Reading an antibody interface with a PB1 domain-containing protein

A histidine sits on a helix among lysines, an asparagine and a glutamate, beside a loop rich in aspartate. This polar patch belongs to our target, a PB1 domain-containing protein from Opisthorchiidae, and the binder is an antibody Fv. All structures and binding outcomes here are computed predictions, not assay results.

Target sequence, possibly a single domain of the protein: MPVVKIHLKLPEPKKPEVCRWTPNKPLNDLTIKDIHNRCEKMDDGTYDNYSIRWNDGTDMCLITNNDQLREAIRLQRAKIKDTEEEFSFYVEAHPPVKSAGGRPAARPR

Starting design: VH: QVQLQESGPGLVKPSETLSLTCSVSGASISGASNIWIRQPAGKGLEWIGRFRQEGLTDYNPSLRSRVTMSVDTSKNQFSLKLTSVTAADTAVYYCARRTVGDEDLSLRVYWGQGTLVTVSS VL: DIQMTQSPATLSASVGDRVSITCRASQSVSKYLAWYQQKPGKAPKLLIYKASTLASGVPSRFSGSGSGSEFTLTISSLQPDDFAIYYCQQIFGDSHTFGQGTKVEIK

Numbering runs sequentially along each chain, without a standard antibody scheme. Binder residues are marked VH or VL, and unmarked numbered residues are the target's. Each candidate is made from, and compared with, the best design so far, called the reference.

Problem 1. VH Asp102, in CDR-H3, lies against Lys98 and forms a salt bridge with it. Does VH D102V weaken or strengthen the predicted association?

Solution. It does neither appreciably, and the reference stays. The valine gives up the salt bridge and only grazes Pro96. That charge pair probably contributes little, as is common when water competes for both partners.

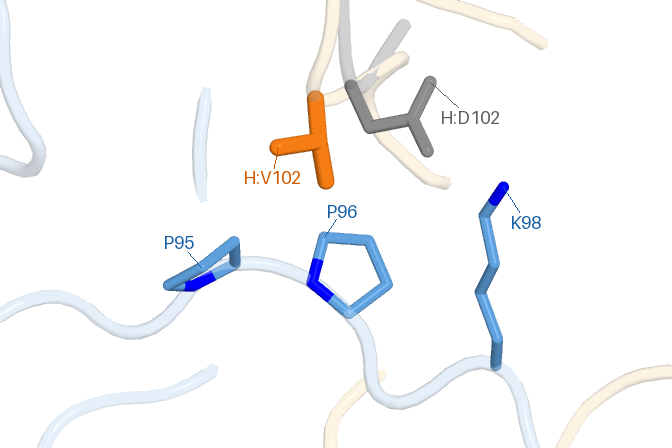
VH D102V with target Pro95, Pro96 and Lys98, showing the old side chain in gray, the new one in orange and target residues in blue. Here and below, any dashes link polar atoms that lie close in one sampled model; the text goes by what most predictions agree on, which may be fewer bonds.

Problem 2. VH Gly26, in CDR-H1, brushes Ser99, Ala100 and Gly101. Is VH G26I bad news for binding?

Solution. No, the prediction is about neutral, and the mutation is dropped. The isoleucine makes a backbone-to-backbone hydrogen bond with Ser99. Such a bond needs no particular side chain, so the added bulk may have little to do.

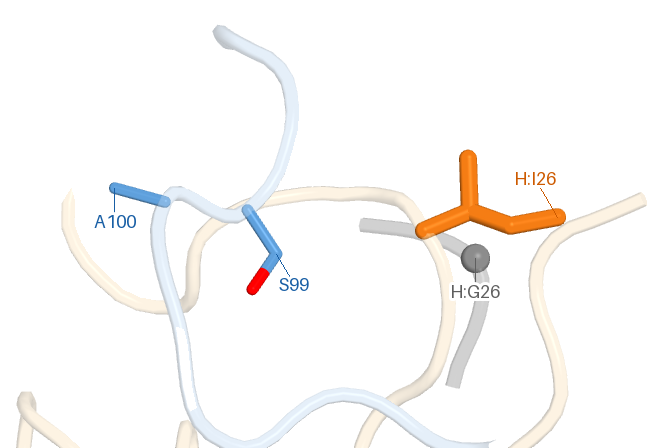
VH G26I with target Ser99 and Ala100.

Problem 3. VH Ser28, in CDR-H1, rests on Val97 and shares backbone hydrogen bonds with Val97 and Ser99. Is the VH S28N candidate expected to bind less or more avidly than the reference?

Solution. About equally avidly in the model, so serine stays. Asparagine keeps the contact with Val97 but loses the hydrogen bonds, which suggests that they are dispensable.

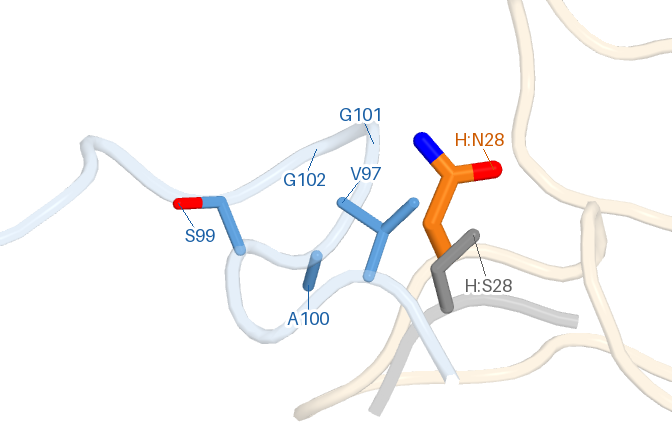
VH S28N with target Val97 and Ser99 through Gly102.

Problem 4. VH Ser30, in CDR-H1, has only glancing contact with Val97. Does VH S30L weaken or strengthen the association?

Solution. Predicted binding hardly moves, and the reference stands. Leucine also just skims Val97, apparently burying too little of its hydrophobic surface to help.

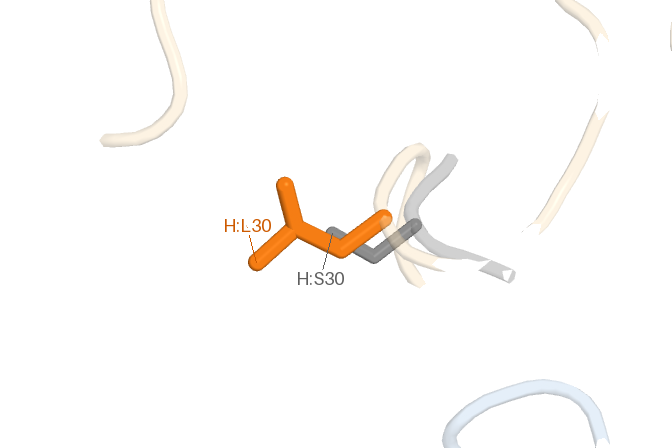
VH S30L, with no target residue near enough to be drawn.

Problem 5. VH Asp58, in CDR-H2, forms a salt bridge with Lys33 on the target's helix. Is VH D58E bad news for binding?

Solution. Yes, predicted binding suffers badly, and aspartate stays. The candidate cannot be placed reliably on the target, so its contacts are unknown. Glutamate keeps the charge but adds a methylene group, suggesting that this position depends on reach and fit.

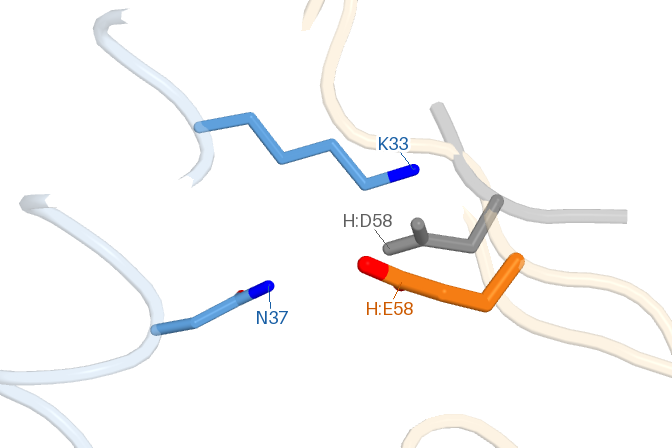
VH D58E with target Lys33 and Asn37.

Problem 6. VH Arg98, in CDR-H3, hydrogen-bonds to the backbone of Gly45 and forms a salt bridge with Asp48. Would you expect VH R98K to bind less or more avidly than the reference?

Solution. More avidly, by prediction, and it becomes the reference. Lysine makes the same interactions, so the contacts do not explain the gain. Its compact charged tip may fit this loop more easily than arginine's broad guanidinium group.

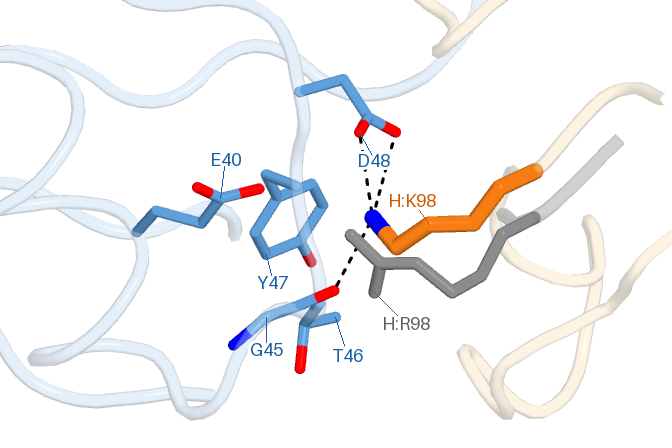
VH R98K with target Glu40 and Gly45 through Asp48.

Problem 7. In CDR-H1, VH Gly31 lightly touches Asp48, Asn49 and Pro96, while VH Ser33 hydrogen-bonds to Asp48. Does VH G31R + S33Y weaken or strengthen the association?

Solution. It greatly weakens the predicted association, and both mutations are discarded. No trustworthy bound arrangement emerges. Large side chains replacing small ones could crowd the region around Asp48, but either mutation or both may be responsible.

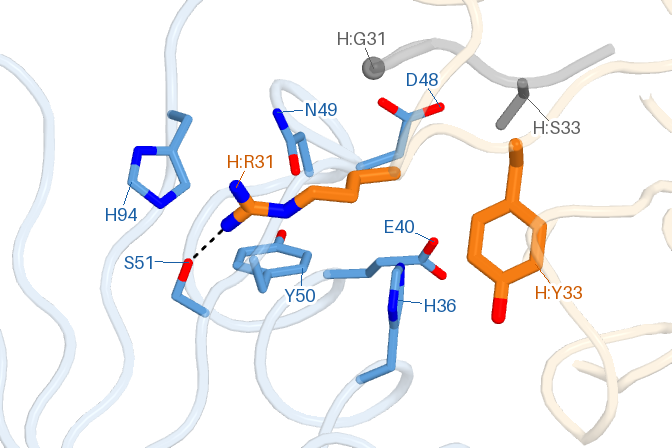
VH G31R + S33Y with target His36, Glu40, Asp48 through Ser51, and His94.

Problem 8. VH Gln53, in CDR-H2, makes faint contact with His36, Asp48, Asn49 and Tyr50. Is VH Q53K bad news for binding?

Solution. No, predicted binding is much the same, and glutamine stays. Lysine donates a hydrogen bond to the backbone of Tyr50, but the cost of drawing its charge out of water may offset the benefit.

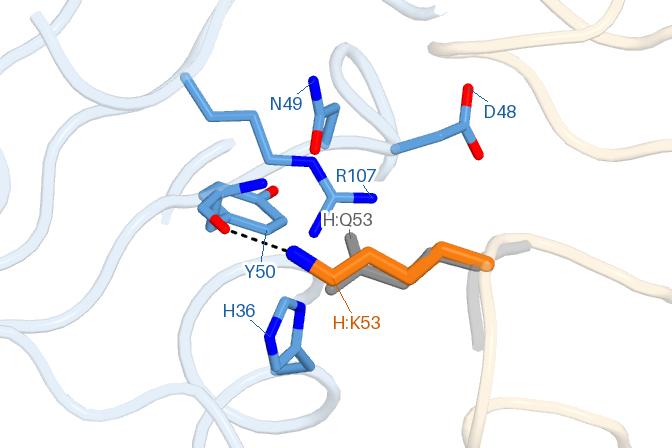
VH Q53K with target His36, Asp48, Asn49, Tyr50 and Arg107.

Problem 9. VH Val100, in CDR-H3, sits against Thr46 and Pro96. VL Tyr32, in CDR-L1, lies against Lys41 and Asp44 and hydrogen-bonds to the Lys41 backbone. Does VH V100W + VL Y32E bind less or more avidly in the model?

Solution. It is predicted to bind less avidly, so neither mutation is kept. The binder shifts, with tryptophan contacting Thr46 and Tyr47 and hydrogen-bonding to the Thr46 backbone. The glutamate presses against the similarly charged Asp44, and VL Lys31 loses its salt bridge to that residue. Repulsion is a plausible cause, though the effects of the two mutations cannot be separated.

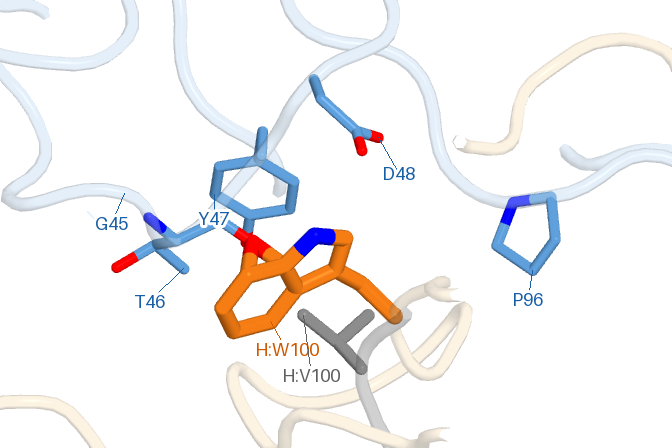
VH V100W with target Gly45 through Asp48, and Pro96.

Problem 10. In the reference's CDR-H1, VH Gly26 grazes Ser99, Gly101 and Gly102, and VH Ser30 has no lasting target contact. Does VH G26S + S30T weaken or strengthen the association?

Solution. It does neither to any clear degree in the prediction, and the reference holds. The new serine brushes Lys98 and Ala100, and the threonine brushes Val97. Both positions again appear peripheral.

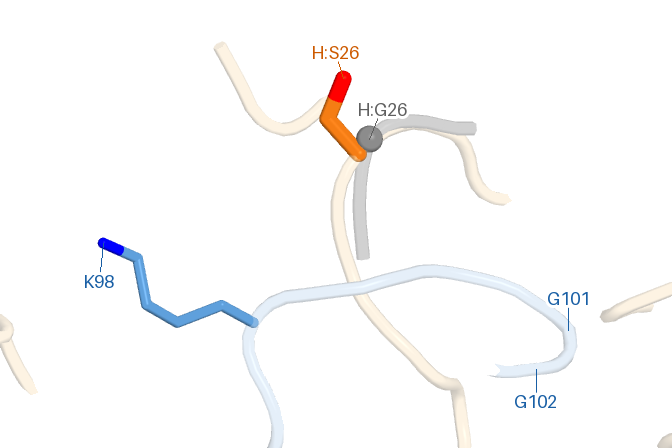
VH G26S with target Lys98, Gly101 and Gly102.

Problem 11. VH Ala32, in CDR-H1, just reaches Asp48, while VH Glu54, in CDR-H2, has no consistent partner on the target. Is VH A32S + E54Y bad news for binding?

Solution. No, it is good news: predicted binding rises, and both mutations enter the reference. The tyrosine settles against His36 and Thr64, while the serine holds no stable target contact. The binder shifts, bringing VH Ser33 against Asp48 and VH Val100 against Tyr47, while VL Asp94 loses a hydrogen bond to Asn37. An aromatic ring covering more target surface is an appealing explanation, but the serine could also matter by reshaping its loop.

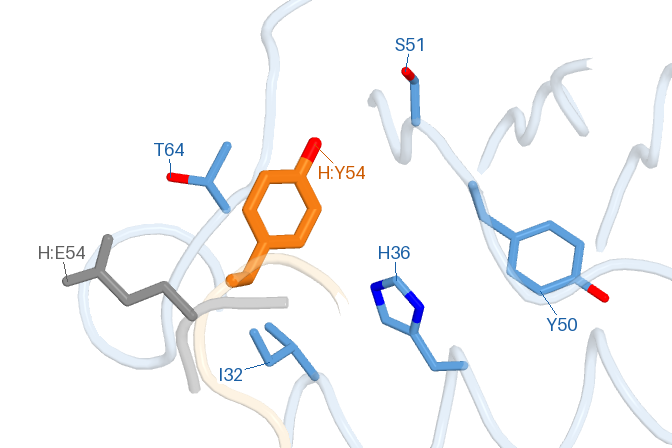
VH E54Y with target Ile32, His36, Tyr50, Ser51 and Thr64.

Problem 12. In CDR-H2, VH Arg50 forms a salt bridge with Glu40. VH Gln53 now rests on Asn49 and hydrogen-bonds to it and to the Tyr50 backbone. Would you expect VH R50N + Q53L to bind less or more avidly?

Solution. Far less avidly, the model predicts, and the reference stays. The modelled complex is too uncertain to read. Asparagine lacks arginine's charge, and leucine's side chain cannot hydrogen-bond, so either loss could contribute.

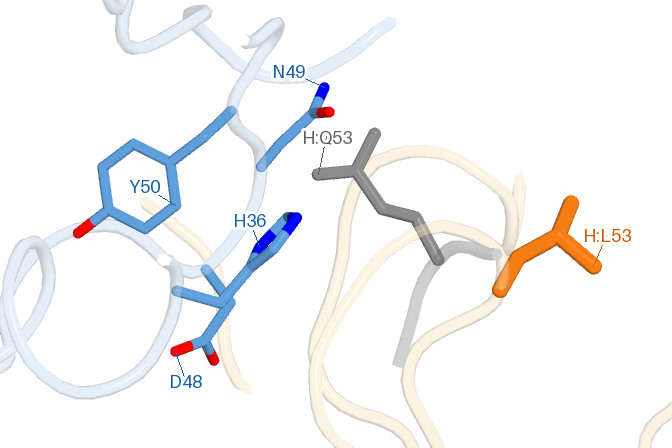
VH Q53L, overlaid on the reference's pose, with target His36, Asp48, Asn49 and Tyr50.

Problem 13. VH Asp102, in CDR-H3, now only skims Pro96. In this setting, does VH D102V weaken or strengthen the association?

Solution. Predicted binding is again about level, and aspartate stays. Valine finds no regular target contact, although VH Ser33 gains a backbone hydrogen bond to Asp48. Similar results in two backgrounds suggest that the charge here matters little.

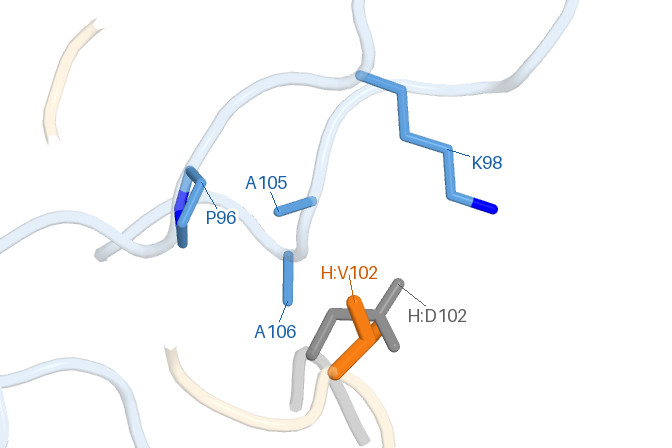
VH D102V with target Pro96, Lys98, Ala105 and Ala106.

Problem 14. VH Arg52, in CDR-H2, hydrogen-bonds to Asn37 and forms a salt bridge with Glu40. Is VH R52Y bad news for binding?

Solution. Yes, predicted binding falls sharply, and arginine is retained. The model finds no convincing placement for this candidate. Tyrosine cannot supply a positive charge to Glu40, and its rigid ring may fit poorly where the flexible arginine reaches the helix.

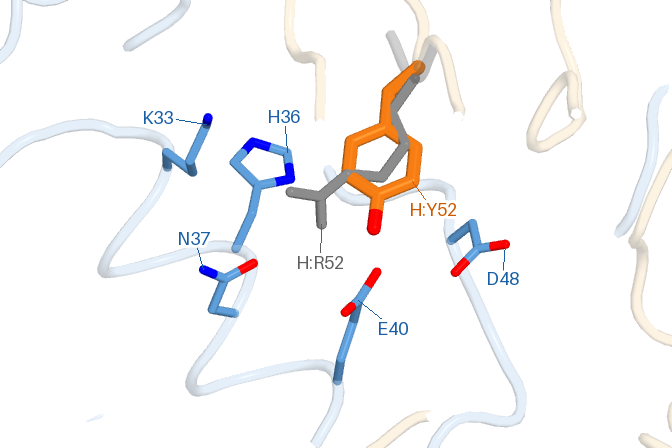
VH R52Y, overlaid on the reference's pose, with target Lys33, His36, Asn37, Glu40 and Asp48.

Problem 15. VL Tyr32, in CDR-L1, still lies against Lys41 and Asp44 and hydrogen-bonds to the Lys41 backbone. Is VL Y32L expected to bind less or more avidly than the reference?

Solution. More avidly in the prediction, and it becomes the reference. Leucine stays against both residues without the hydrogen bond. VL Lys31 loses its packing and salt bridge with Asp44, and VH Ser33 loses its packing against Asp48. These losses do not explain the gain. A smaller nonpolar side chain may simply fit better, without the negative charge that glutamate brings in candidate 9.

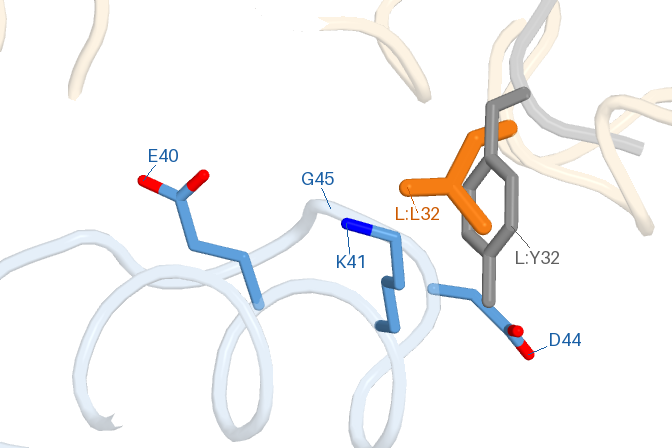
VL Y32L with target Glu40, Lys41, Asp44 and Gly45.

The best design overall is candidate 15, carrying VH A32S + E54Y + R98K and VL Y32L. It is predicted to bind far better than the start, and its interface is modelled with confidence.

Final design: VH: QVQLQESGPGLVKPSETLSLTCSVSGASISGSSNIWIRQPAGKGLEWIGRFRQYGLTDYNPSLRSRVTMSVDTSKNQFSLKLTSVTAADTAVYYCARKTVGDEDLSLRVYWGQGTLVTVSS VL: DIQMTQSPATLSASVGDRVSITCRASQSVSKLLAWYQQKPGKAPKLLIYKASTLASGVPSRFSGSGSGSEFTLTISSLQPDDFAIYYCQQIFGDSHTFGQGTKVEIK

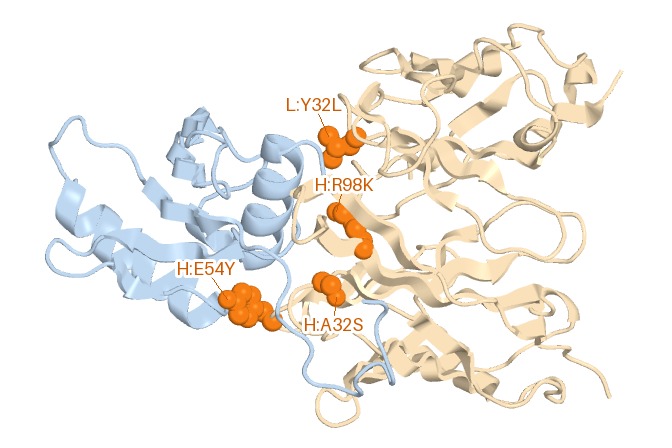
The whole final complex, with the target in pale blue, the binder in pale orange and side chains that differ from the start as orange spheres.

The predictions favor a binder that meets the target's helix with well-placed complementary charges. VH Asp58 pairs with Lys33, VH Arg52 engages Asn37 and Glu40, and VH Arg50 also pairs with Glu40. Single mutations support the first two, while the evidence for VH Arg50 comes from a combined change. Around them, VH Leu56 covers Ile32, Lys33 and His36, and polar VH Gln53 bonds to Asn49 and the Tyr50 backbone. Aromatic VH Tyr54, favored together with VH Ser32, lies against His36 and Thr64.

Along the adjoining acidic loop, the models favor a small hydrogen-bonding VH Ser33 at Asp48, and VH Val100 against Thr46 and Tyr47. VH Lys98 is preferred to arginine, and in the final complex it keeps its bond to the Gly45 backbone, though not the Asp48 salt bridge. Nonpolar VL Leu32 covers Lys41 and Asp44, with VL Phe92 also on Lys41.

The predictions argue against lengthening VH Asp58 or trading VH Arg52 for tyrosine. Combined changes also caution against enlarging VH Gly31 and VH Ser33 together, removing the charge and polar tip of VH Arg50 and VH Gln53, or placing an acid beside Asp44. The mutations tried at VH positions 26, 28, 30 and 102, near the target's C-terminal stretch, make little predicted difference.